Researcher: The target is an XRE family transcriptional regulator from Burkholderiales: MRTLVKDFGLYVRQLREAHAWSQEQLAEFAGLSRSYVSEVERGTVIASLITLDKLACAFGLTAAALLAPRRPQAARDAAPQTAPGSRDEEVTPEACRL

The starting design is an 81-residue minibinder: NEVEEAAEKLMLMIEEFAEEFREAERRATGPEELEAAERMKKRGEKIFDDISMALIRNMDDEEKKEFMKLMKKLMKKMKKN

Where do they meet?

Modeller: Binder helices 1 and 2 cover a largely nonpolar target surface including Leu4, Ile46, Leu49, Ile50, Ala64 and Leu67, with polar Ser48 and Asp53 alongside. All structures and binding changes here are computed, and none is confirmed experimentally.

Researcher: What does Glu8→Val + Lys9→Arg + Phe17→Tyr do in binder helix 1?

Modeller: It is computed to be unfavorable. The edited positions keep their contacts, and Tyr17 adds target Ser48, so the contacts don't explain the setback.

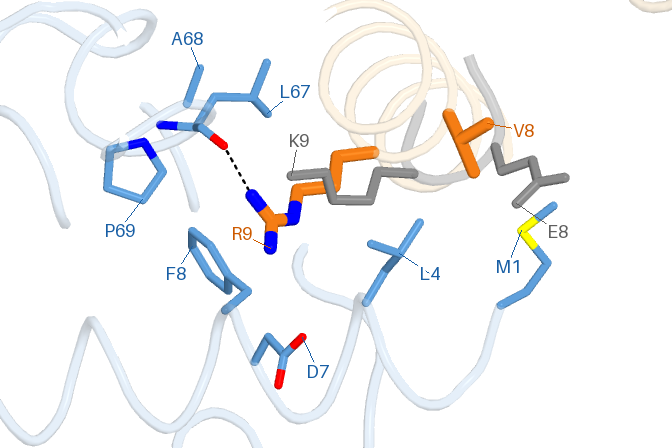
Lys9→Arg and Glu8→Val near target Leu4 and Leu67, with old side chains gray, new ones orange and target residues blue. Here and below, any dashes link polar atoms that lie close in one sampled model; only those that persist from model to model count as bonds in the text.

Researcher: And Glu16→Tyr + Arg43→Asp, in helices 1 and 2?

Modeller: The calculation strongly disfavors it, finding no reliable bound arrangement. Glu16 normally lies along target Ile46, Ala47 and Ser48, while Arg43 forms a salt bridge with target Asp53. Aspartate could turn that attraction into repulsion, though either edit may be responsible.

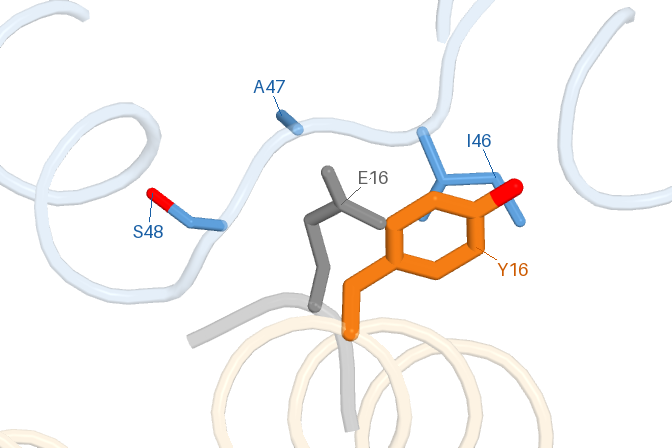
Glu16→Tyr beside target Ile46, Ala47 and Ser48.

Researcher: Met13→Gly, in helix 1?

Modeller: It is predicted to be very harmful, leaving the binder's placement uncertain. Methionine nestles among target Phe8, Leu49, Leu52 and Leu67. Glycine probably empties that pocket and loosens the helix.

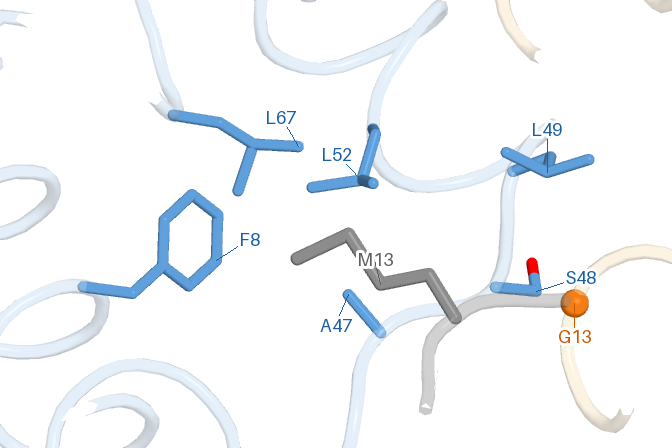
Met13→Gly among target Phe8, Leu49, Leu52 and Leu67.

Researcher: What about Glu5→Pro + Ile47→Pro?

Modeller: That variant is far inferior by the score, with no convincing complex. Glu5 ordinarily touches target Leu4, and Ile47 target Leu49, Ile50 and Asp53. Proline lacks a backbone hydrogen-bond donor and may distort both helices.

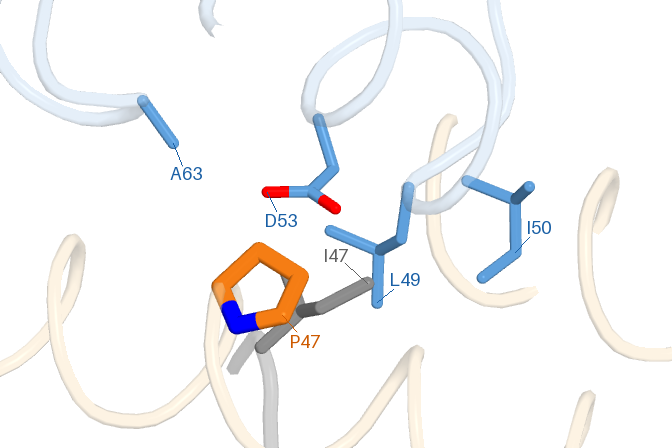
Ile47→Pro near target Leu49, Ile50 and Asp53.

Researcher: Ile14→Val + Glu20→Lys + Phe48→Leu?

Modeller: It is computed to be highly unfavorable, and docking becomes uncertain. It shrinks two side chains near target Leu49 and replaces the glutamate that hydrogen-bonds to target Ser48. Their effects can't be separated.

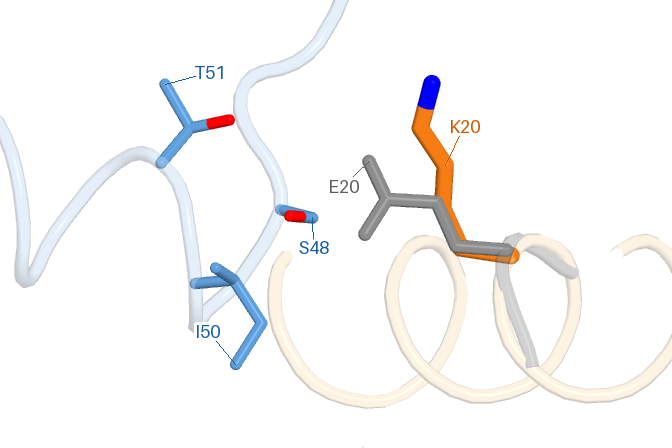
Glu20→Lys near target Ser48, overlaid on the earlier pose.

Researcher: How does Met13→Ala + Phe17→Trp fare?

Modeller: The calculation favors it, and it becomes the current lead. Ala13 gives up target Phe8, Ala47 and Leu67 but gains a backbone hydrogen bond with target Leu49. Trp17 covers target Leu49 and Ile50, as phenylalanine does. Its broader ring may fit better, and alanine supports a helix better than glycine, but neither edit is isolated.

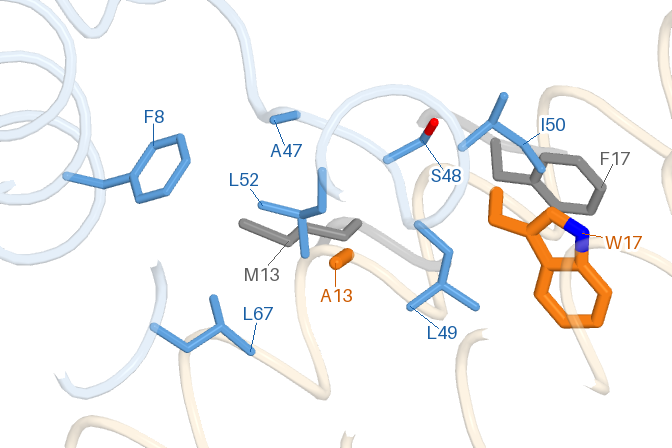
Met13→Ala and Phe17→Trp near target Leu49, Ile50 and Leu52.

Researcher: From there, Arg43→Trp?

Modeller: It is predicted to be very harmful, and no dependable pose emerges. Arginine rests on target Ile50 and pairs with target Asp53; neutral tryptophan cannot replace that salt bridge.

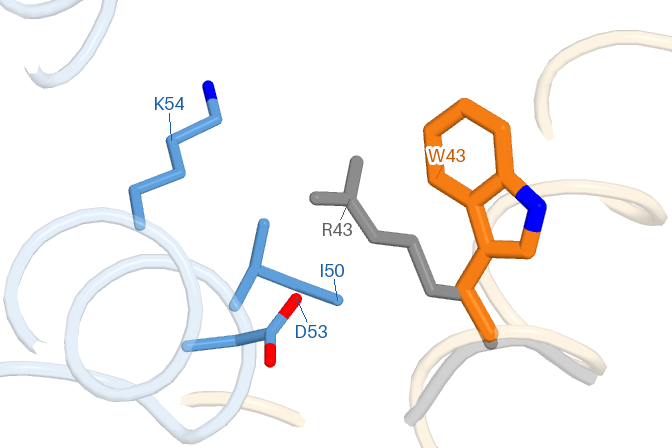
Arg43→Trp near target Ile50 and Asp53, overlaid on the earlier pose.

Researcher: Ile51→Met, in helix 2?

Modeller: By the score it is far inferior, with the binding geometry unresolved. Isoleucine sits against target Ala63 and Ala64, where a longer side chain may not fit.

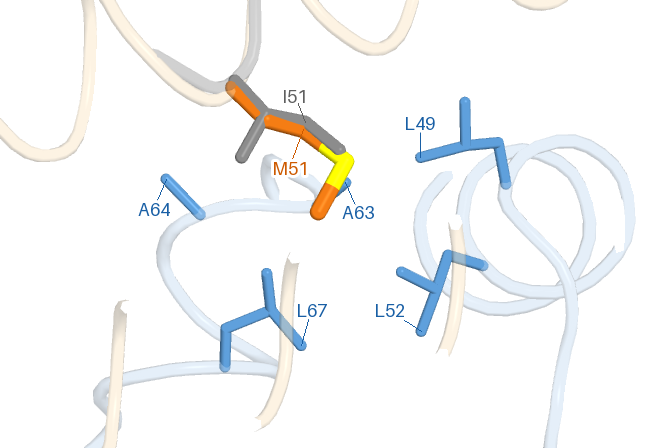
Ile51→Met near target Ala63 and Ala64, overlaid on the earlier pose.

Researcher: Ile47→Val, one turn earlier?

Modeller: The calculation disfavors it. Valine keeps target Leu49 and Asp53 but, being a carbon smaller, misses target Ile50. That loss apparently outweighs a new contact between binder Glu2 and target Arg70.

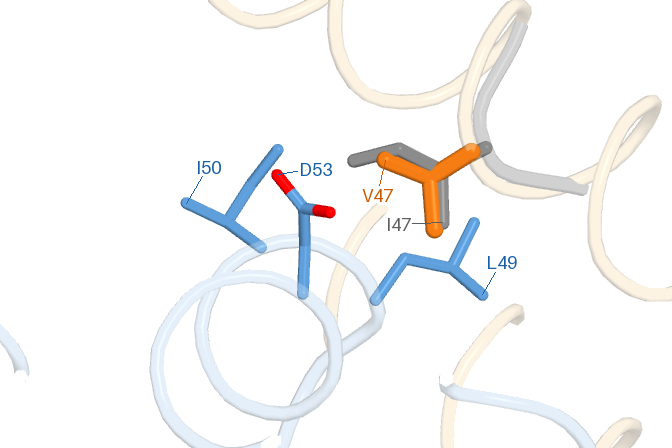
Ile47→Val beside target Leu49, Ile50 and Asp53.

Researcher: And its neighbor, Phe48→Met?

Modeller: That is computed to be highly unfavorable, without a trustworthy placement. Phenylalanine only grazes target Leu49, so the interface explains little; the ring may support the binder's own fold.

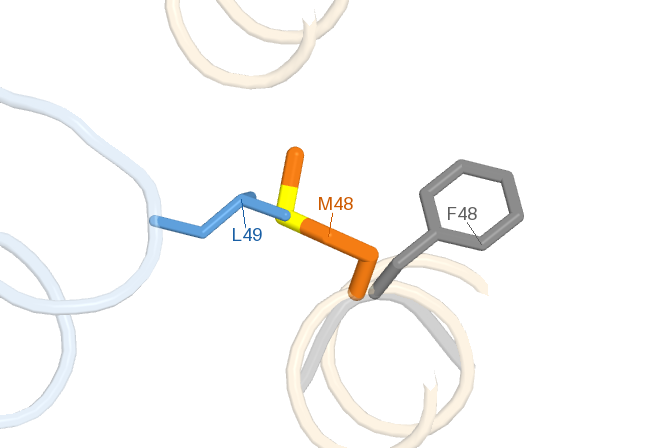
Phe48→Met near target Leu49, overlaid on the earlier pose.

Researcher: Gly44→Arg, also in helix 2?

Modeller: The calculation strongly disfavors it and cannot place the binder reliably. Glycine just brushes target Leu49 and Ile50, probably leaving little room for a long, charged side chain.

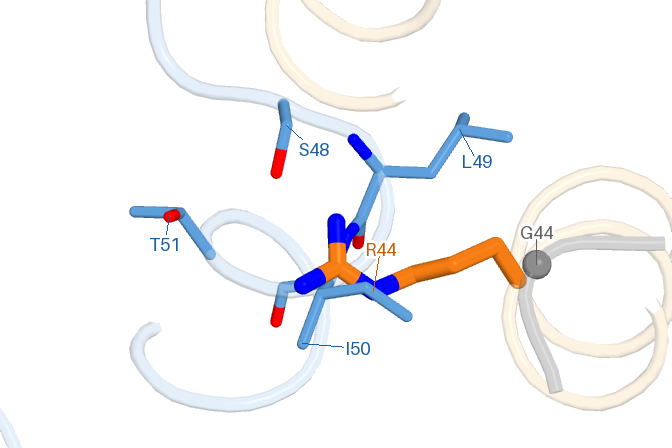
Gly44→Arg near target Leu49 and Ile50, overlaid on the earlier pose.

Researcher: What of Ala13→Met + Arg43→Trp?

Modeller: It is far inferior by the score, with no clear binding mode. Methionine could refill its pocket, but the salt bridge to target Asp53 is again impossible, and the result resembles Arg43→Trp alone.

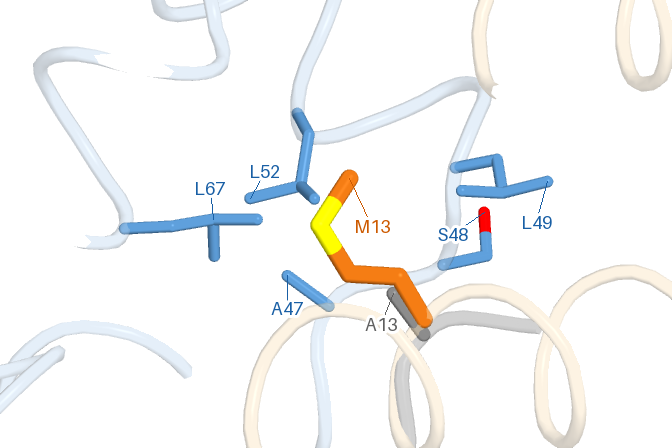
Ala13→Met near target Leu49, Leu52 and Leu67, overlaid on the earlier pose.

Researcher: Leu12→Lys, in helix 1?

Modeller: This is predicted to be very harmful, and the complex becomes doubtful. Leucine leans on target Ile46, a nonpolar partner that presumably suits charged lysine poorly.

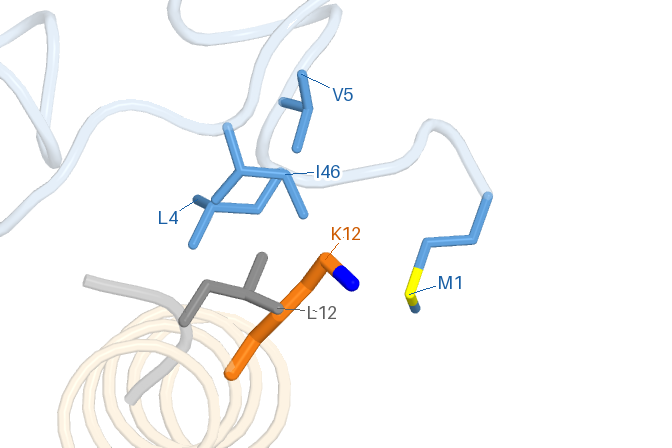
Leu12→Lys near target Met1 and Ile46.

Researcher: Ala13→Met + Met40→Leu + Ile51→Thr?

Modeller: It is superior by the score and becomes the current lead, retaining Trp17. Met13 regains target Phe8, Ala47 and Leu67 while keeping the backbone bond to target Leu49. Leu40 settles against target Ile50, which Met40 hardly reaches, and Thr51 keeps target Ala63 and Ala64. Binder Glu2 also meets target Arg70. Fuller nonpolar packing is a plausible cause, but no single edit can take the credit.

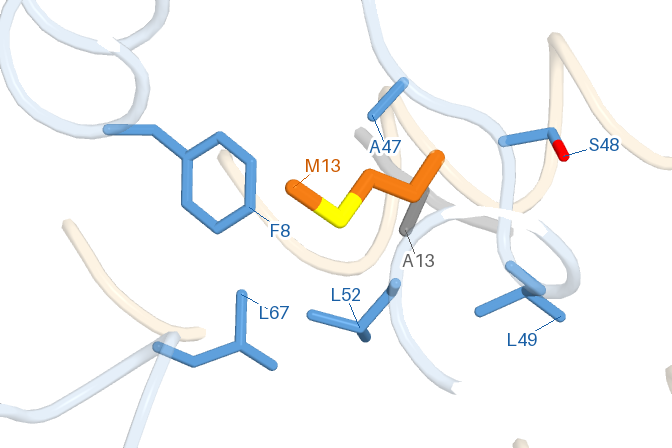
Ala13→Met among target Phe8, Leu49, Leu52 and Leu67.

Researcher: Ala6→Leu, early in helix 1?

Modeller: It is predicted to be helpful and joins the current lead. Alanine has no consistent partner, whereas leucine reaches target Leu67 and Ala68. Extending the nonpolar interface seems worth losing binder Glu2's contact with target Arg70.

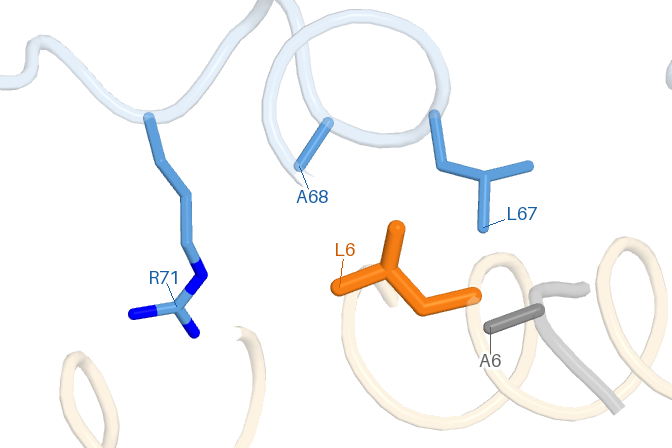
Ala6→Leu beside target Leu67 and Ala68.

Researcher: Arg43→Trp + Ile47→Val + Phe48→Leu?

Modeller: The combination is computed to be highly unfavorable. Position 43 loses target Ile50, Asp53 and Leu98 and merely skims target Leu67, suggesting a shifted binder. Val47 retains only target Leu49, which Leu48, like phenylalanine, scarcely meets.

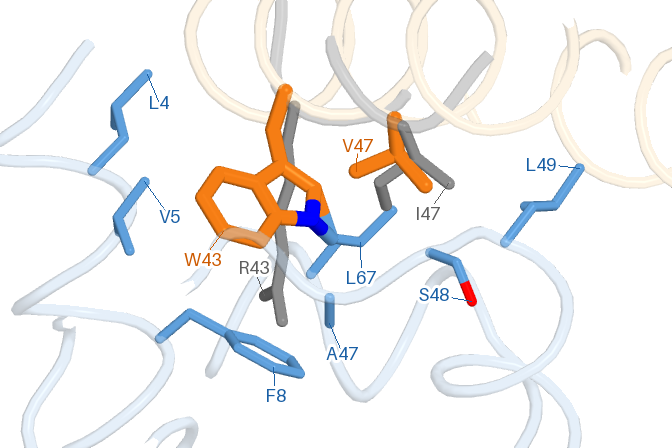
Arg43→Trp and Ile47→Val near target Leu49 and Leu67, with the old binder overlaid on the new pose.

Researcher: And Arg43→Trp alone on the current lead?

Modeller: The calculation strongly disfavors it. Tryptophan keeps target Ile50 but loses the salt bridge to target Asp53 and the hydrogen bond to target Leu98's backbone. Binder Leu6 also leaves target Leu67, and binder Asn58 loses a hydrogen bond with target Arg71. Arginine's polar interactions appear valuable despite the nearby positive charge of target Lys54.

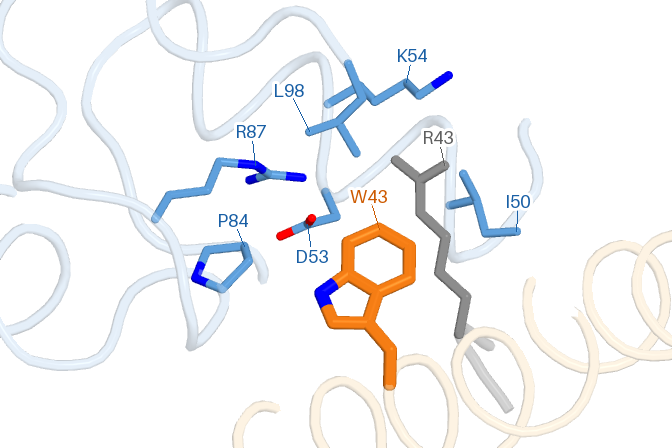
Arg43→Trp near target Ile50, Asp53, Lys54 and Leu98.

Researcher: Glu16→Asp, in helix 1?

Modeller: It is predicted to be very harmful. Aspartate still touches target Ser48 but loses target Ile46 and Ala47, and binder Glu20's hydrogen bond to that serine disappears. With charge unchanged, reach is the likely issue.

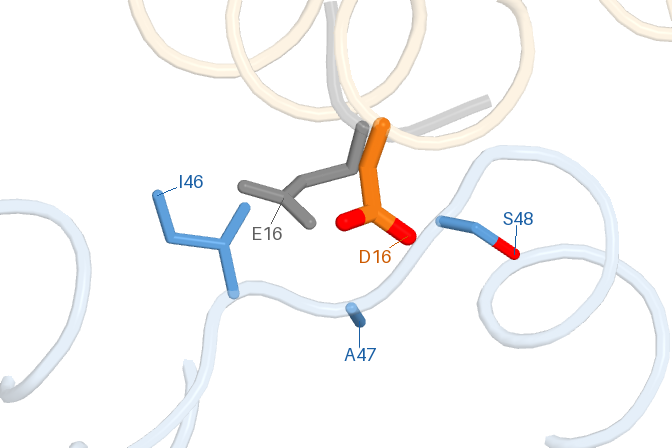
Glu16→Asp beside target Ile46, Ala47 and Ser48.

Researcher: Which design is best overall?

Modeller: The one carrying Ala6→Leu + Phe17→Trp + Met40→Leu + Ile51→Thr, with Met13 restored. It is far superior to the start by the score, with a confidently predicted interface: NEVEELAEKLMLMIEEWAEEFREAERRATGPEELEAAERLKKRGEKIFDDTSMALIRNMDDEEKKEFMKLMKKLMKKMKKN

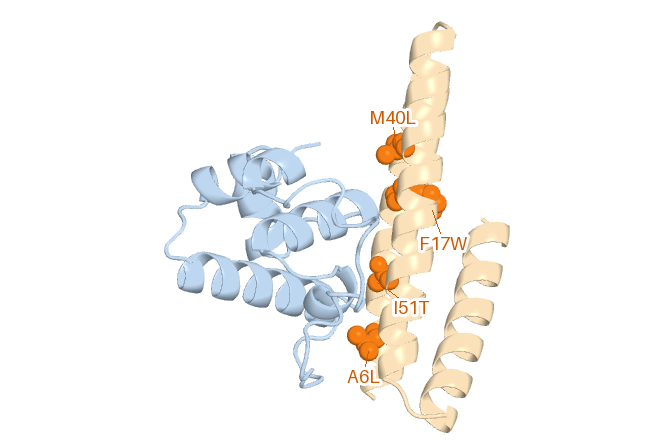
The final complex, with the target pale blue, the binder pale orange and side chains that differ from the start as orange spheres.

Researcher: What does this target want from a binder?

Modeller: The predictions favor a nonpolar face with precisely placed polar groups. On the binder, Met13 fills the pocket by target Phe8 and Leu52, although alanine is tolerated alongside Trp17. Binder Trp17, Leu40 and Ile47 surround target Ile50, Leu12 covers target Ile46, and Leu6 extends to target Leu67 and Ala68. Position 51 accommodates isoleucine or threonine, both branched near the backbone.

They also favor arginine at binder position 43 for target Asp53, and glutamate's length at 16, with Glu20 bonding to target Ser48. They argue for keeping binder Gly44 and Phe48, and for avoiding helical prolines, glycine at 13, lysine at 12, tryptophan at 43, valine at 47 and methionine at 51.